Side-chain changes in a minibinder against a fungal glyoxalase-family protein

The site considered here mixes exposed strand backbone, hydrophobic side chains and charged groups. A binder must hydrogen-bond to the first and cover the second without leaving the third buried and unpaired. The target is a glyoxalase/bleomycin resistance protein/dihydroxybiphenyl dioxygenase from Agaricomycetes, and the binder has 67 residues.

Target sequence: MTYYETNPKRRAFLGHLSFGVRDMSISKPFYIAIFEPFGIGLVYDDGVGGCTGYGVGDWEWINLFRVKPLSNSSPASGGESAQREELERLGSGRGTHIAFNAPSREAVDGFYKAALENGGRGDGAPGVRKDVHKNYYACYVYDPDGHRLEAVYQESVKQ

Starting binder sequence: GKRLGPIFILLAAEKPSKEAMAEYRKLMLRIFGGELTLEQIREEMRKFEERFPGIILEMIIVEVEDH

In silico complex, binder last:
């Protein structure tokens, strides 16, 4: 059983989180690598680069979907290109942030290292964050598509 | 890089059925494949929730464009 299956405070109530990636051949190795220190792995793959899923066994918590943006010249003008731009502007990116509960400080460290080694970019090295909670240990990276990710370990009162 | 569209969250108190997940993946493939307008996305999400009571879909749209 994984840390997530045996730790009630880490057991997610959330069923799935889904977001887009440009190139699954880049994103799949990245997400496999950053999740390995958590004991989370690839559990679904459609085999054609359209969709991958990550979790444990038949528990799937993260889904990636290949993005195929509309051609900005495909319909004649204006309305469809503007709709596509607005959808992209309203989407995820710098205004969104996905945080993963890590099982340990070592997992936070491993997440960060794997991200840098597999096409990500650092946005805050592992360390204690300047909050009133001295047990908040986290790092921040961008994935190959610019999604901002956080890995965090928080020691809390067990109950 | 360009923005990749919204983030979707599936909320459920229990593990979704295999049927629900298959339909969810089909919907997400259409959305990320650029087949639907925002209005159509919201409507398809409502239809999904009617078909699978106990599942809530959320779409996170963030207005960030000055980078």
């Amino acid at each position: 059983m994984t840390y997530y299956e045996t730790n009630p405070k880490r057991r997610a109530f959330l069923g799935h989180l889904s977001f887009g990636v440009r190139d699954m051949s880049i994103s799949k190795p990245f997400y496999i690598a950053i999740f390995e220190p958590f004991g989370i792995g690839l559990v679904y793959d459609d085999g054609v680069g359209g969709c991958t899923g990550y979790g444990v066994g038949d528990w799937e918590w993260i889904n990636l979907f290949r993005v195929k943006p509309l051609s900005n010249s495909s319909p004649a003008s204006g309305g469809e290109s503007a709709q596509r731009e607005e959808l992209e502007r309203l989407g995820s990116g710098r205004g969104t942030h996905i945080a993963f509960n890590a099982p340990s400080r070592e997992a936070v460290d491993g997440f960060y290292k794997a991200a840098l080694e597999n096409g990500g970019r650092g946005d805050g090295a592992p360390g204690v964050r300047k909050d009133v909670h001295k047990n908040y240990y986290a790092c921040y990276v961008y994935d190959p598509d610019g999604h901002r990710l956080e890995a965090v370990y928080q020691e809390s009162v067990k109950q | 890089g360009k923005r990749l569209g919204p983030i979707f969250i599936l909320l459920a108190a229990e593990k979704p059925s295999k049927e629900a997940m298959a339909e969810y993946r089909k919907l997400m493939l259409r959305i990320f494949g650029g087949e639907l307008t925002l209005e159509q996305i919201r409507e398809e999400m409502r239809k999904f929730e009617e078909r699978f009571p106990g599942i809530i879909l959320e779409m996170i749209i963030v207005e960030v464009e000055d980078h």

Nothing is measured in the laboratory: the structures are computed, and each effect is judged from the predicted interface.

At the start, the binder's first strand pairs with the target strand around His16 and Ser18, while its first helix lies against target Phe65. Each mutant is built on and compared with the reference, the best design up to that point.

Mutant 1. Leucine 38, in the binder's second helix, rests against target Leu87 and is changed to methionine. The change is predicted to be harmless. Met38 only grazes target Gln83 and Leu87, so a close fit here seems to matter little. The reference keeps leucine.

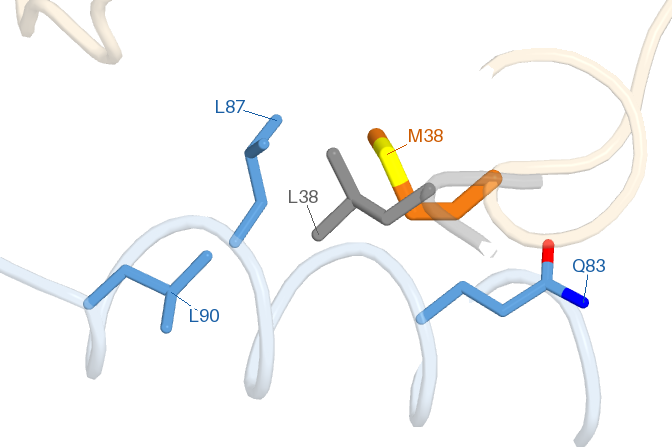
Leucine 38 to methionine near target Gln83, Leu87 and Leu90, with the old side chain gray, the new one orange and target residues blue. Only one of the repeated predictions is pictured each time, with dashes for its possible hydrogen bonds; the text goes by what most predictions agree on, which may be fewer bonds.

Mutant 2. Two changes fall in the binder's second strand: valine 62 to isoleucine and glutamate 63 to aspartate. Val62 brushes target Leu90 and Thr96, and Glu63 has no lasting contact. The pair is predicted to be tolerated, and is not adopted. The binder shifts and the larger Ile62 settles against target Thr96, while Asp63 stays unengaged. Both changes conserve chemistry, which may be why little follows.

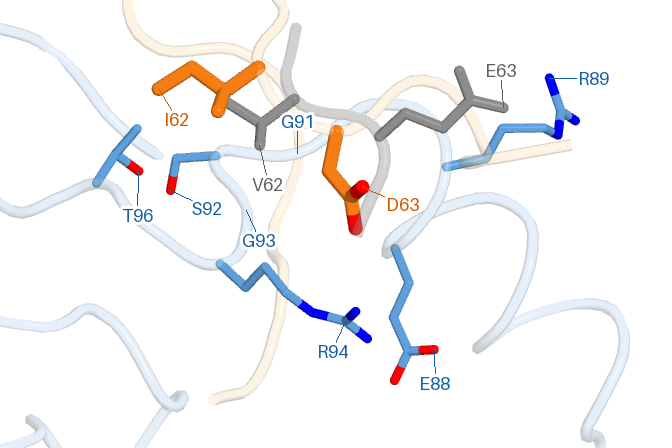
Valine 62 to isoleucine and glutamate 63 to aspartate, with target residues including Gly93, Arg94 and Thr96.

Mutant 3. Binder phenylalanine 8 goes to leucine and phenylalanine 32 to valine. Phe8, in the first strand, makes a backbone hydrogen bond with target Ser18. Phe32, in the first helix, covers target Phe19, Gly20, Phe65 and Val67 and bonds through its backbone to Lys68. Together the changes are predicted to diminish binding, and are discarded. No reliable placement of the binder emerges. Lost aromatic bulk is a plausible cause, but this mutant cannot apportion it between the positions.

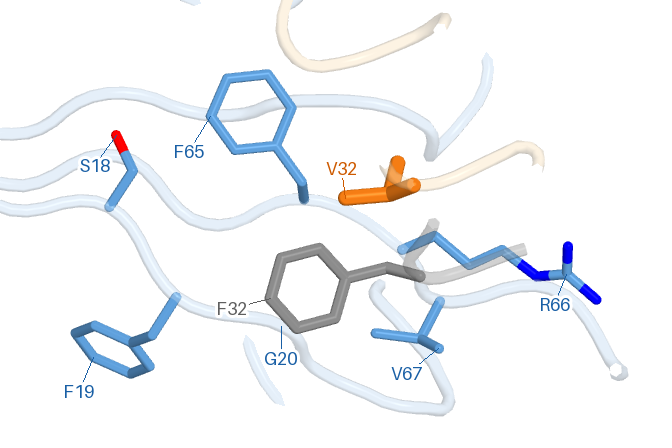
Phenylalanine 32 to valine, with target Phe19, Gly20, Phe65 and Val67.

Mutant 4. Leucine 11, in the binder's first strand, leans on target Leu14 and is changed to glutamate. This is predicted to be helpful, and the mutant becomes the reference. Glu11 only skims target Phe13 and Gly15, so the contacts do not explain the gain. A charged side chain may simply suit a partly exposed position.

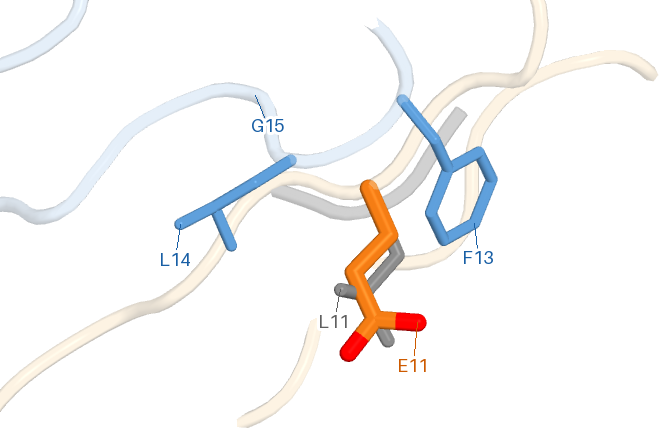
Leucine 11 to glutamate beside target Phe13, Leu14 and Gly15.

Mutant 5. Binder lysine 15, a loop residue lying against target Asp58 and Trp59 and forming a salt bridge with Asp58, is changed to leucine. The change is predicted to boost binding and is carried forward. Leu15 touches the same residues, and binder Ala12 gains a backbone hydrogen bond with target Leu14. Hydrophobic contact with the tryptophan and longer strand pairing probably outweigh the salt bridge, since ion pairs near water often contribute little.

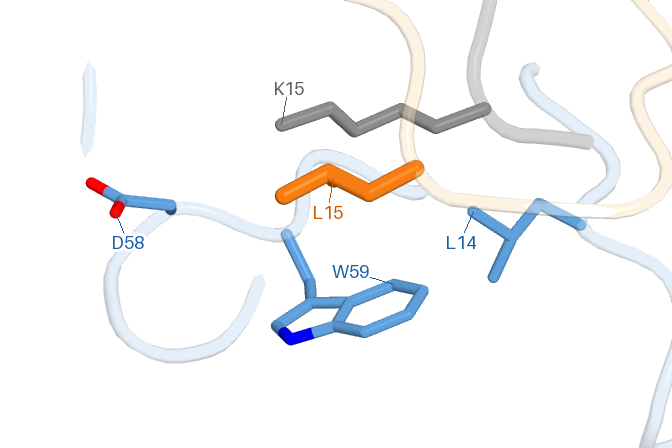
Lysine 15 to leucine with target Leu14, Asp58 and Trp59.

Mutant 6. In the binder's first helix, methionine 21, which sits against target His16, is changed to tyrosine. The effect is predicted to be severely damaging, and methionine stays. Tyr21 reaches target Glu60 as well as His16, and binder Leu29 meets target Gly50, but the bond between binder Ala12 and target Leu14 disappears. The rigid ring may crowd a space that flexible methionine fits, disturbing the nearby strand pairing.

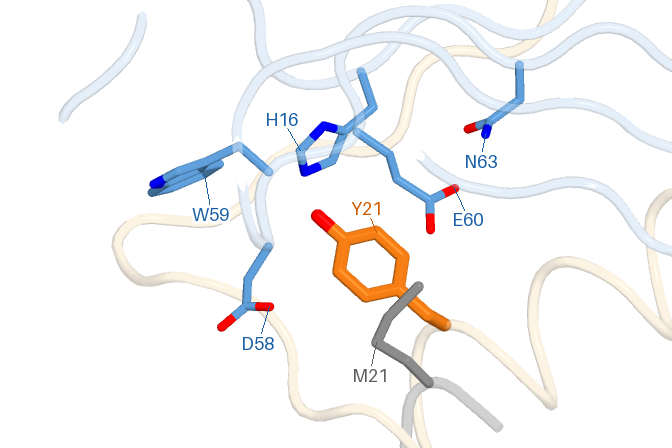
Methionine 21 to tyrosine among target His16, Trp59, Glu60 and Asn63.

Mutant 7. Binder proline 16, a loop residue in light contact with target Leu14, is changed to asparagine. This is predicted to diminish binding sharply, so it is dropped. Asn16 holds no stable contact. Binder Ile9 and Leu29 pick up target Leu14 and Gly50, respectively, yet the backbone bond from binder Ala12 is again lost. Proline probably serves by stiffening the loop that follows the strand.

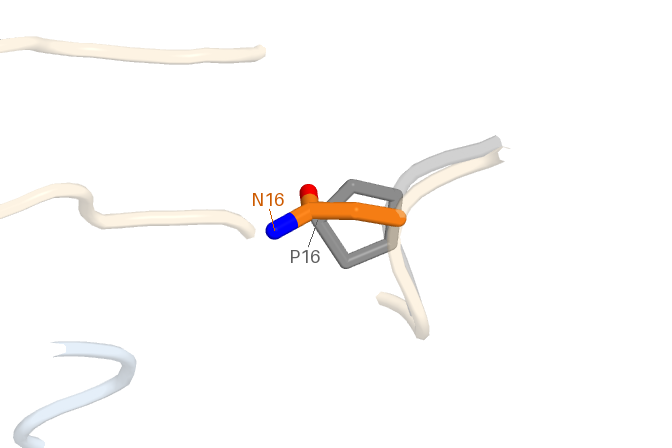
Proline 16 to asparagine, with the old binder laid onto the new pose and no target residue close enough to draw.

Mutant 8. Binder phenylalanine 8, whose backbone pairs with target Ser18, is changed to leucine on its own. The change is predicted to be harmful and is not kept. The backbone bond survives, but the binder shifts and its Tyr24 no longer rests on target Ser18. The ring may therefore brace the binder's helix against its strand. A pose still forms, hinting that Val32 contributed to its loss in mutant 3, although the reference differed.

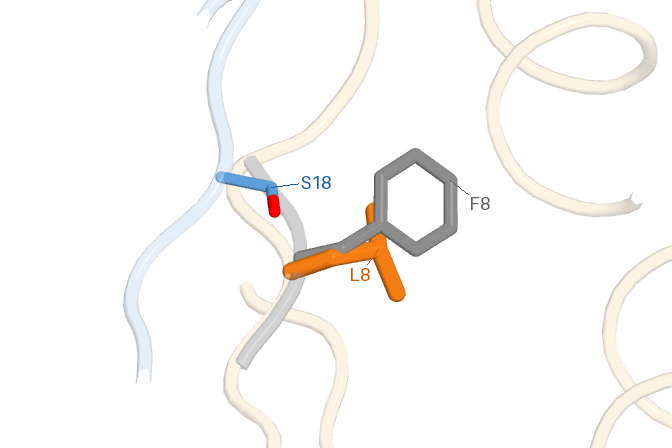
Phenylalanine 8 to leucine beside target Ser18.

Mutant 9. Leucine 29, in the binder's first helix, contacts target Phe65 and is changed to methionine. Binding is predicted to be essentially unchanged, and the reference stands. Met29 keeps target Phe65 and extends to Asp46 and Cys51. There appears to be room for either hydrophobic side chain, with no clear reward for reach alone.

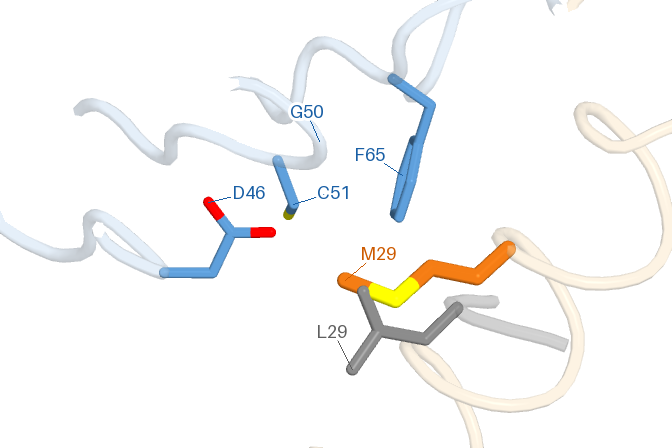
Leucine 29 to methionine with target Asp46, Gly50, Cys51 and Phe65.

Mutant 10. Binder phenylalanine 32, which covers target Phe19, Gly20 and Phe65 and bonds to the Lys68 backbone, is changed to glutamate. The result is predicted to be highly damaging, and phenylalanine is retained. The binder cannot be placed with confidence. A carboxylate is likely costly to bury on this nonpolar patch and, like the valine in mutant 3, lacks a ring's broad face.

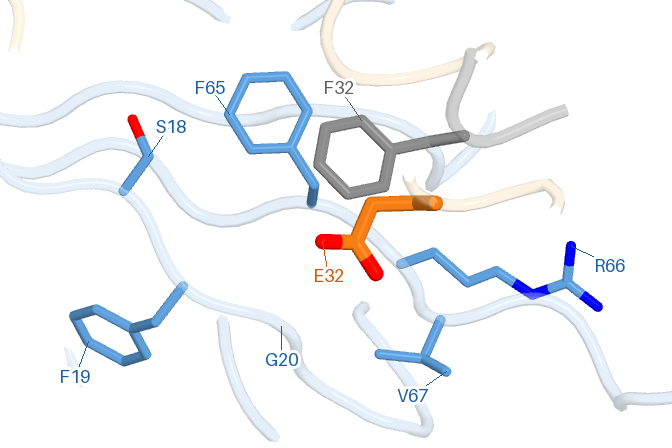
Phenylalanine 32 to glutamate, with target Phe19, Gly20, Phe65 and Val67.

Mutant 11. Methionine 28, another first-helix residue of the binder against target Phe65, is changed to asparagine. This is predicted to be very harmful and is set aside. Asn28 still touches target Phe65, but the binder moves and its Ala12 loses the bond to target Leu14. A short polar amide probably fills this hydrophobic space poorly, and asparagine also tends to weaken helices.

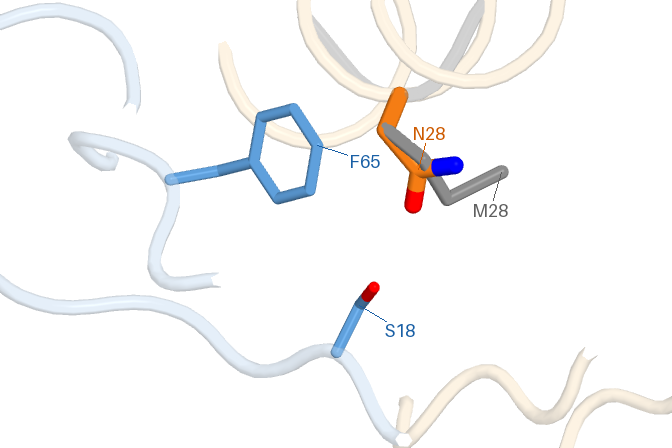
Methionine 28 to asparagine near target Ser18 and Phe65, with the old binder laid onto the new pose.

Mutant 12. Binder glycine 5 goes to alanine and leucine 29 to methionine. Gly5, in the first strand, has no persistent contact, while Leu29 lies on target Phe65. The pair is predicted to be advantageous, and both changes enter the reference. In a shifted pose, Ala5 grazes target His147, Met29 meets target Cys51 and Phe65, and binder Met28 gains target Ser18. Binder Leu4 leaves target Arg22, Asp145 and His147. Binder Arg3 hydrogen-bonds to the target Asp145 backbone, despite nearing the like charge of Arg22. Because Met29 alone was neutral, the gain presumably needs Ala5, which may stiffen the strand, though it could require both.

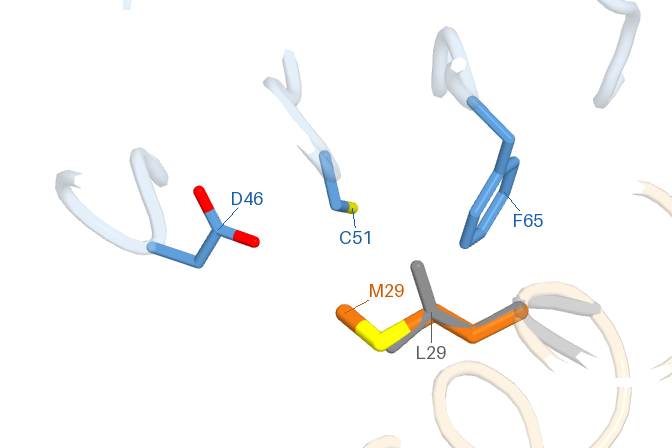
Leucine 29 to methionine near target Asp46, Cys51 and Phe65, with the old binder laid onto the new pose.

Mutant 13. Binder glutamate 14, a loop residue that just reaches target Leu14, is changed to tyrosine. The change is predicted to diminish binding, and glutamate remains. Tyr14 finds no steady partner, and binder His67 stops resting on target Arg121. An aromatic ring with nothing to cover may be a liability, but the contacts leave that distant loss unexplained.

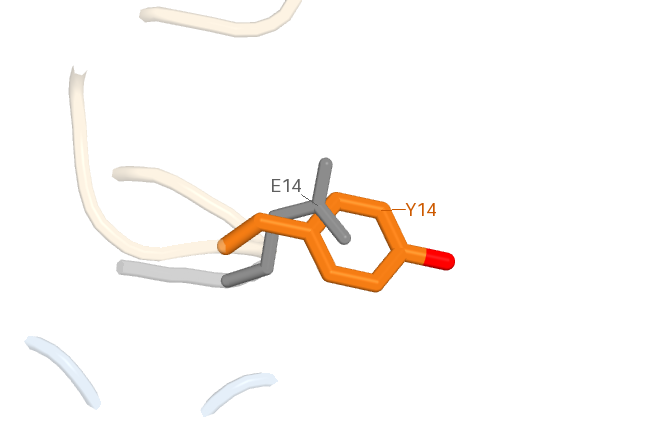
Glutamate 14 to tyrosine, with no target residue close enough to draw.

Mutant 14. Glutamate 65, in the binder's second strand, lies against target Tyr142 and pairs with the Gly146 backbone. Changing it to glutamine is predicted to be tolerated, without displacing the reference. Gln65 preserves both interactions, and binder Val62 gains target Thr96. The negative charge appears dispensable.

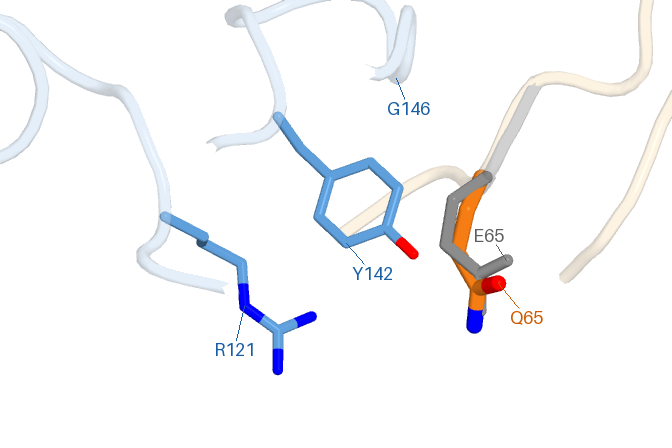
Glutamate 65 to glutamine with target Arg121, Tyr142 and Gly146.

Mutant 15. Binder glutamate 65, with the same contacts to target Tyr142 and Gly146, is changed to asparagine. The shorter residue is predicted to be harmless, and is not taken up. Asn65 keeps both contacts, and its backbone adds a hydrogen bond to target Arg121. The position seems to work largely through its main chain, which all three residues share.

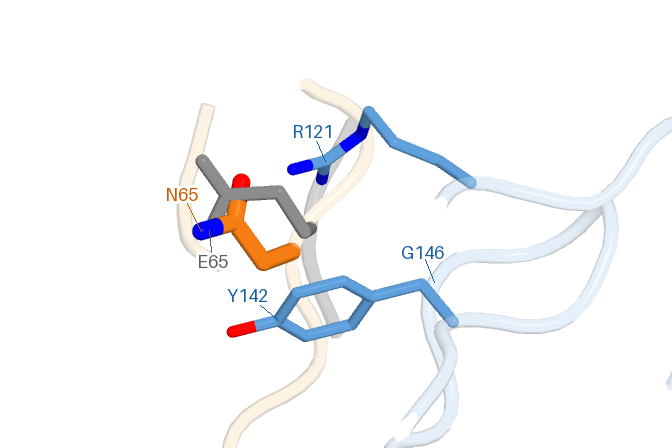
Glutamate 65 to asparagine with target Arg121, Tyr142 and Gly146.

Mutant 16. Binder leucine 15, in the loop against target Asp58 and Trp59, is changed to proline. This is predicted to be damaging, so leucine stays. Pro15 retains target Trp59 but not Asp58, and a new contact between binder Val62 and target Thr96 does not compensate. Proline is nonpolar but may be too short, or too restrictive directly before binder Pro16.

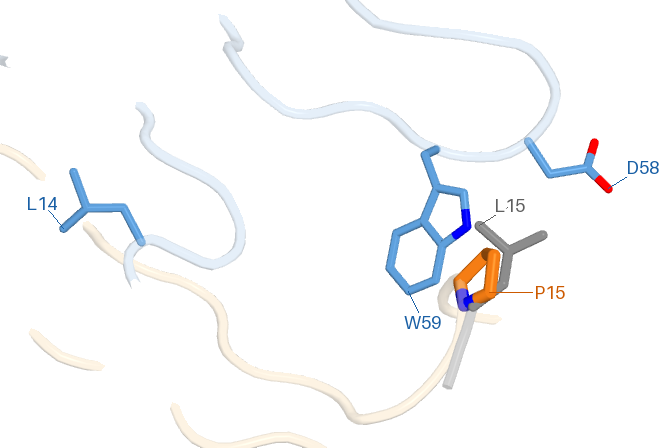
Leucine 15 to proline with target Leu14, Asp58 and Trp59.

Mutant 17. Proline 6, in the binder's first strand, lightly touches target Ser18 and Phe19 and is changed to arginine. Binding is predicted to stay about the same, and the reference is unchanged. Arg6 and binder Leu4 both come to rest on target Gln83. No salt bridge forms, and these probably peripheral contacts seem to add little.

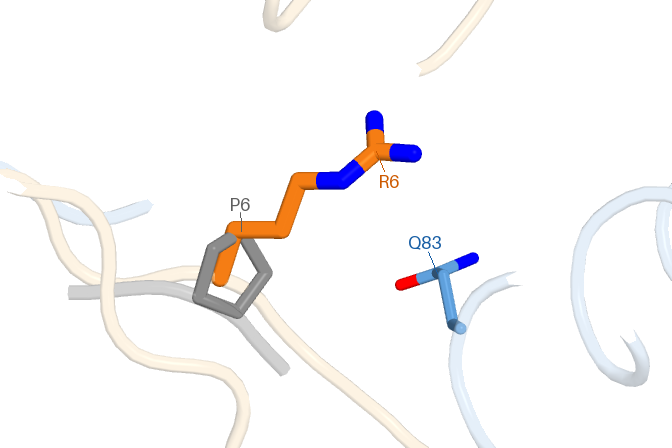
Proline 6 to arginine beside target Gln83.

Mutant 18. Binder isoleucine 9, a first-strand residue against target Leu17, is changed to tyrosine. The change is predicted to be tolerated but is not adopted. Tyr9 keeps target Leu17, and binder Ile60 gains target Arg94. Either large side chain apparently supplies enough nonpolar surface.

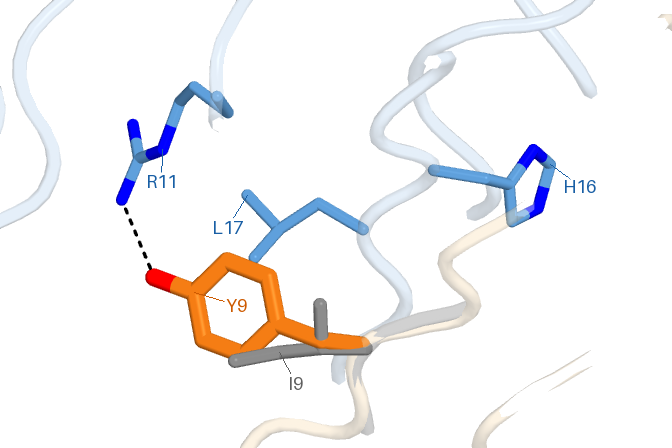
Isoleucine 9 to tyrosine with target Arg11, His16 and Leu17.

The best design overall is mutant 12, which carries glycine 5 to alanine, leucine 11 to glutamate, lysine 15 to leucine and leucine 29 to methionine. Its interface is confidently modelled, and it is predicted to bind far better than the starting design.

Final binder sequence: GKRLAPIFILEAAELPSKEAMAEYRKLMMRIFGGELTLEQIREEMRKFEERFPGIILEMIIVEVEDH

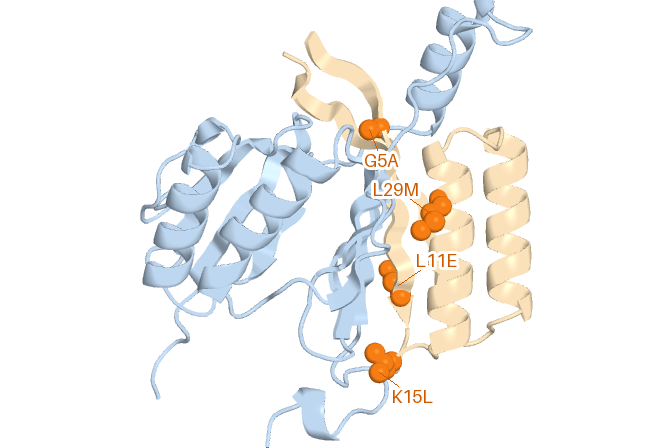
The final complex, with the target pale blue, the binder pale orange and side chains that differ from the start as orange spheres.

For this target, the predictions favor a binder strand paired with target Ser18, His16 and Leu14, here through binder Phe8, Leu10 and Ala12. The last of these bonds vanishes in several of the most damaging mutants. They also favor hydrophobic cover for target Phe19, Gly20 and Phe65: an aromatic ring at binder position 32, methionine at 28, and leucine or methionine at 29. Binder Tyr24 hydrogen-bonds to target Ser18 and binder Arg25 forms a salt bridge with target Glu60, though neither is varied.

Elsewhere on the binder, the predictions prefer leucine at 15 against target Trp59, methionine at 21 against target His16, glutamate at 11, and alanine at 5 alongside Met29. Phe8 and Pro16 seem to hold the binder's shape, while positions 6, 9, 38 and 65 accept the changes tried. They weigh against polar or charged residues on the Phe65 patch, tyrosine at binder positions 14 or 21, proline at 15, and removal of Phe8 or Pro16. Added contacts alone do not reliably improve predicted binding.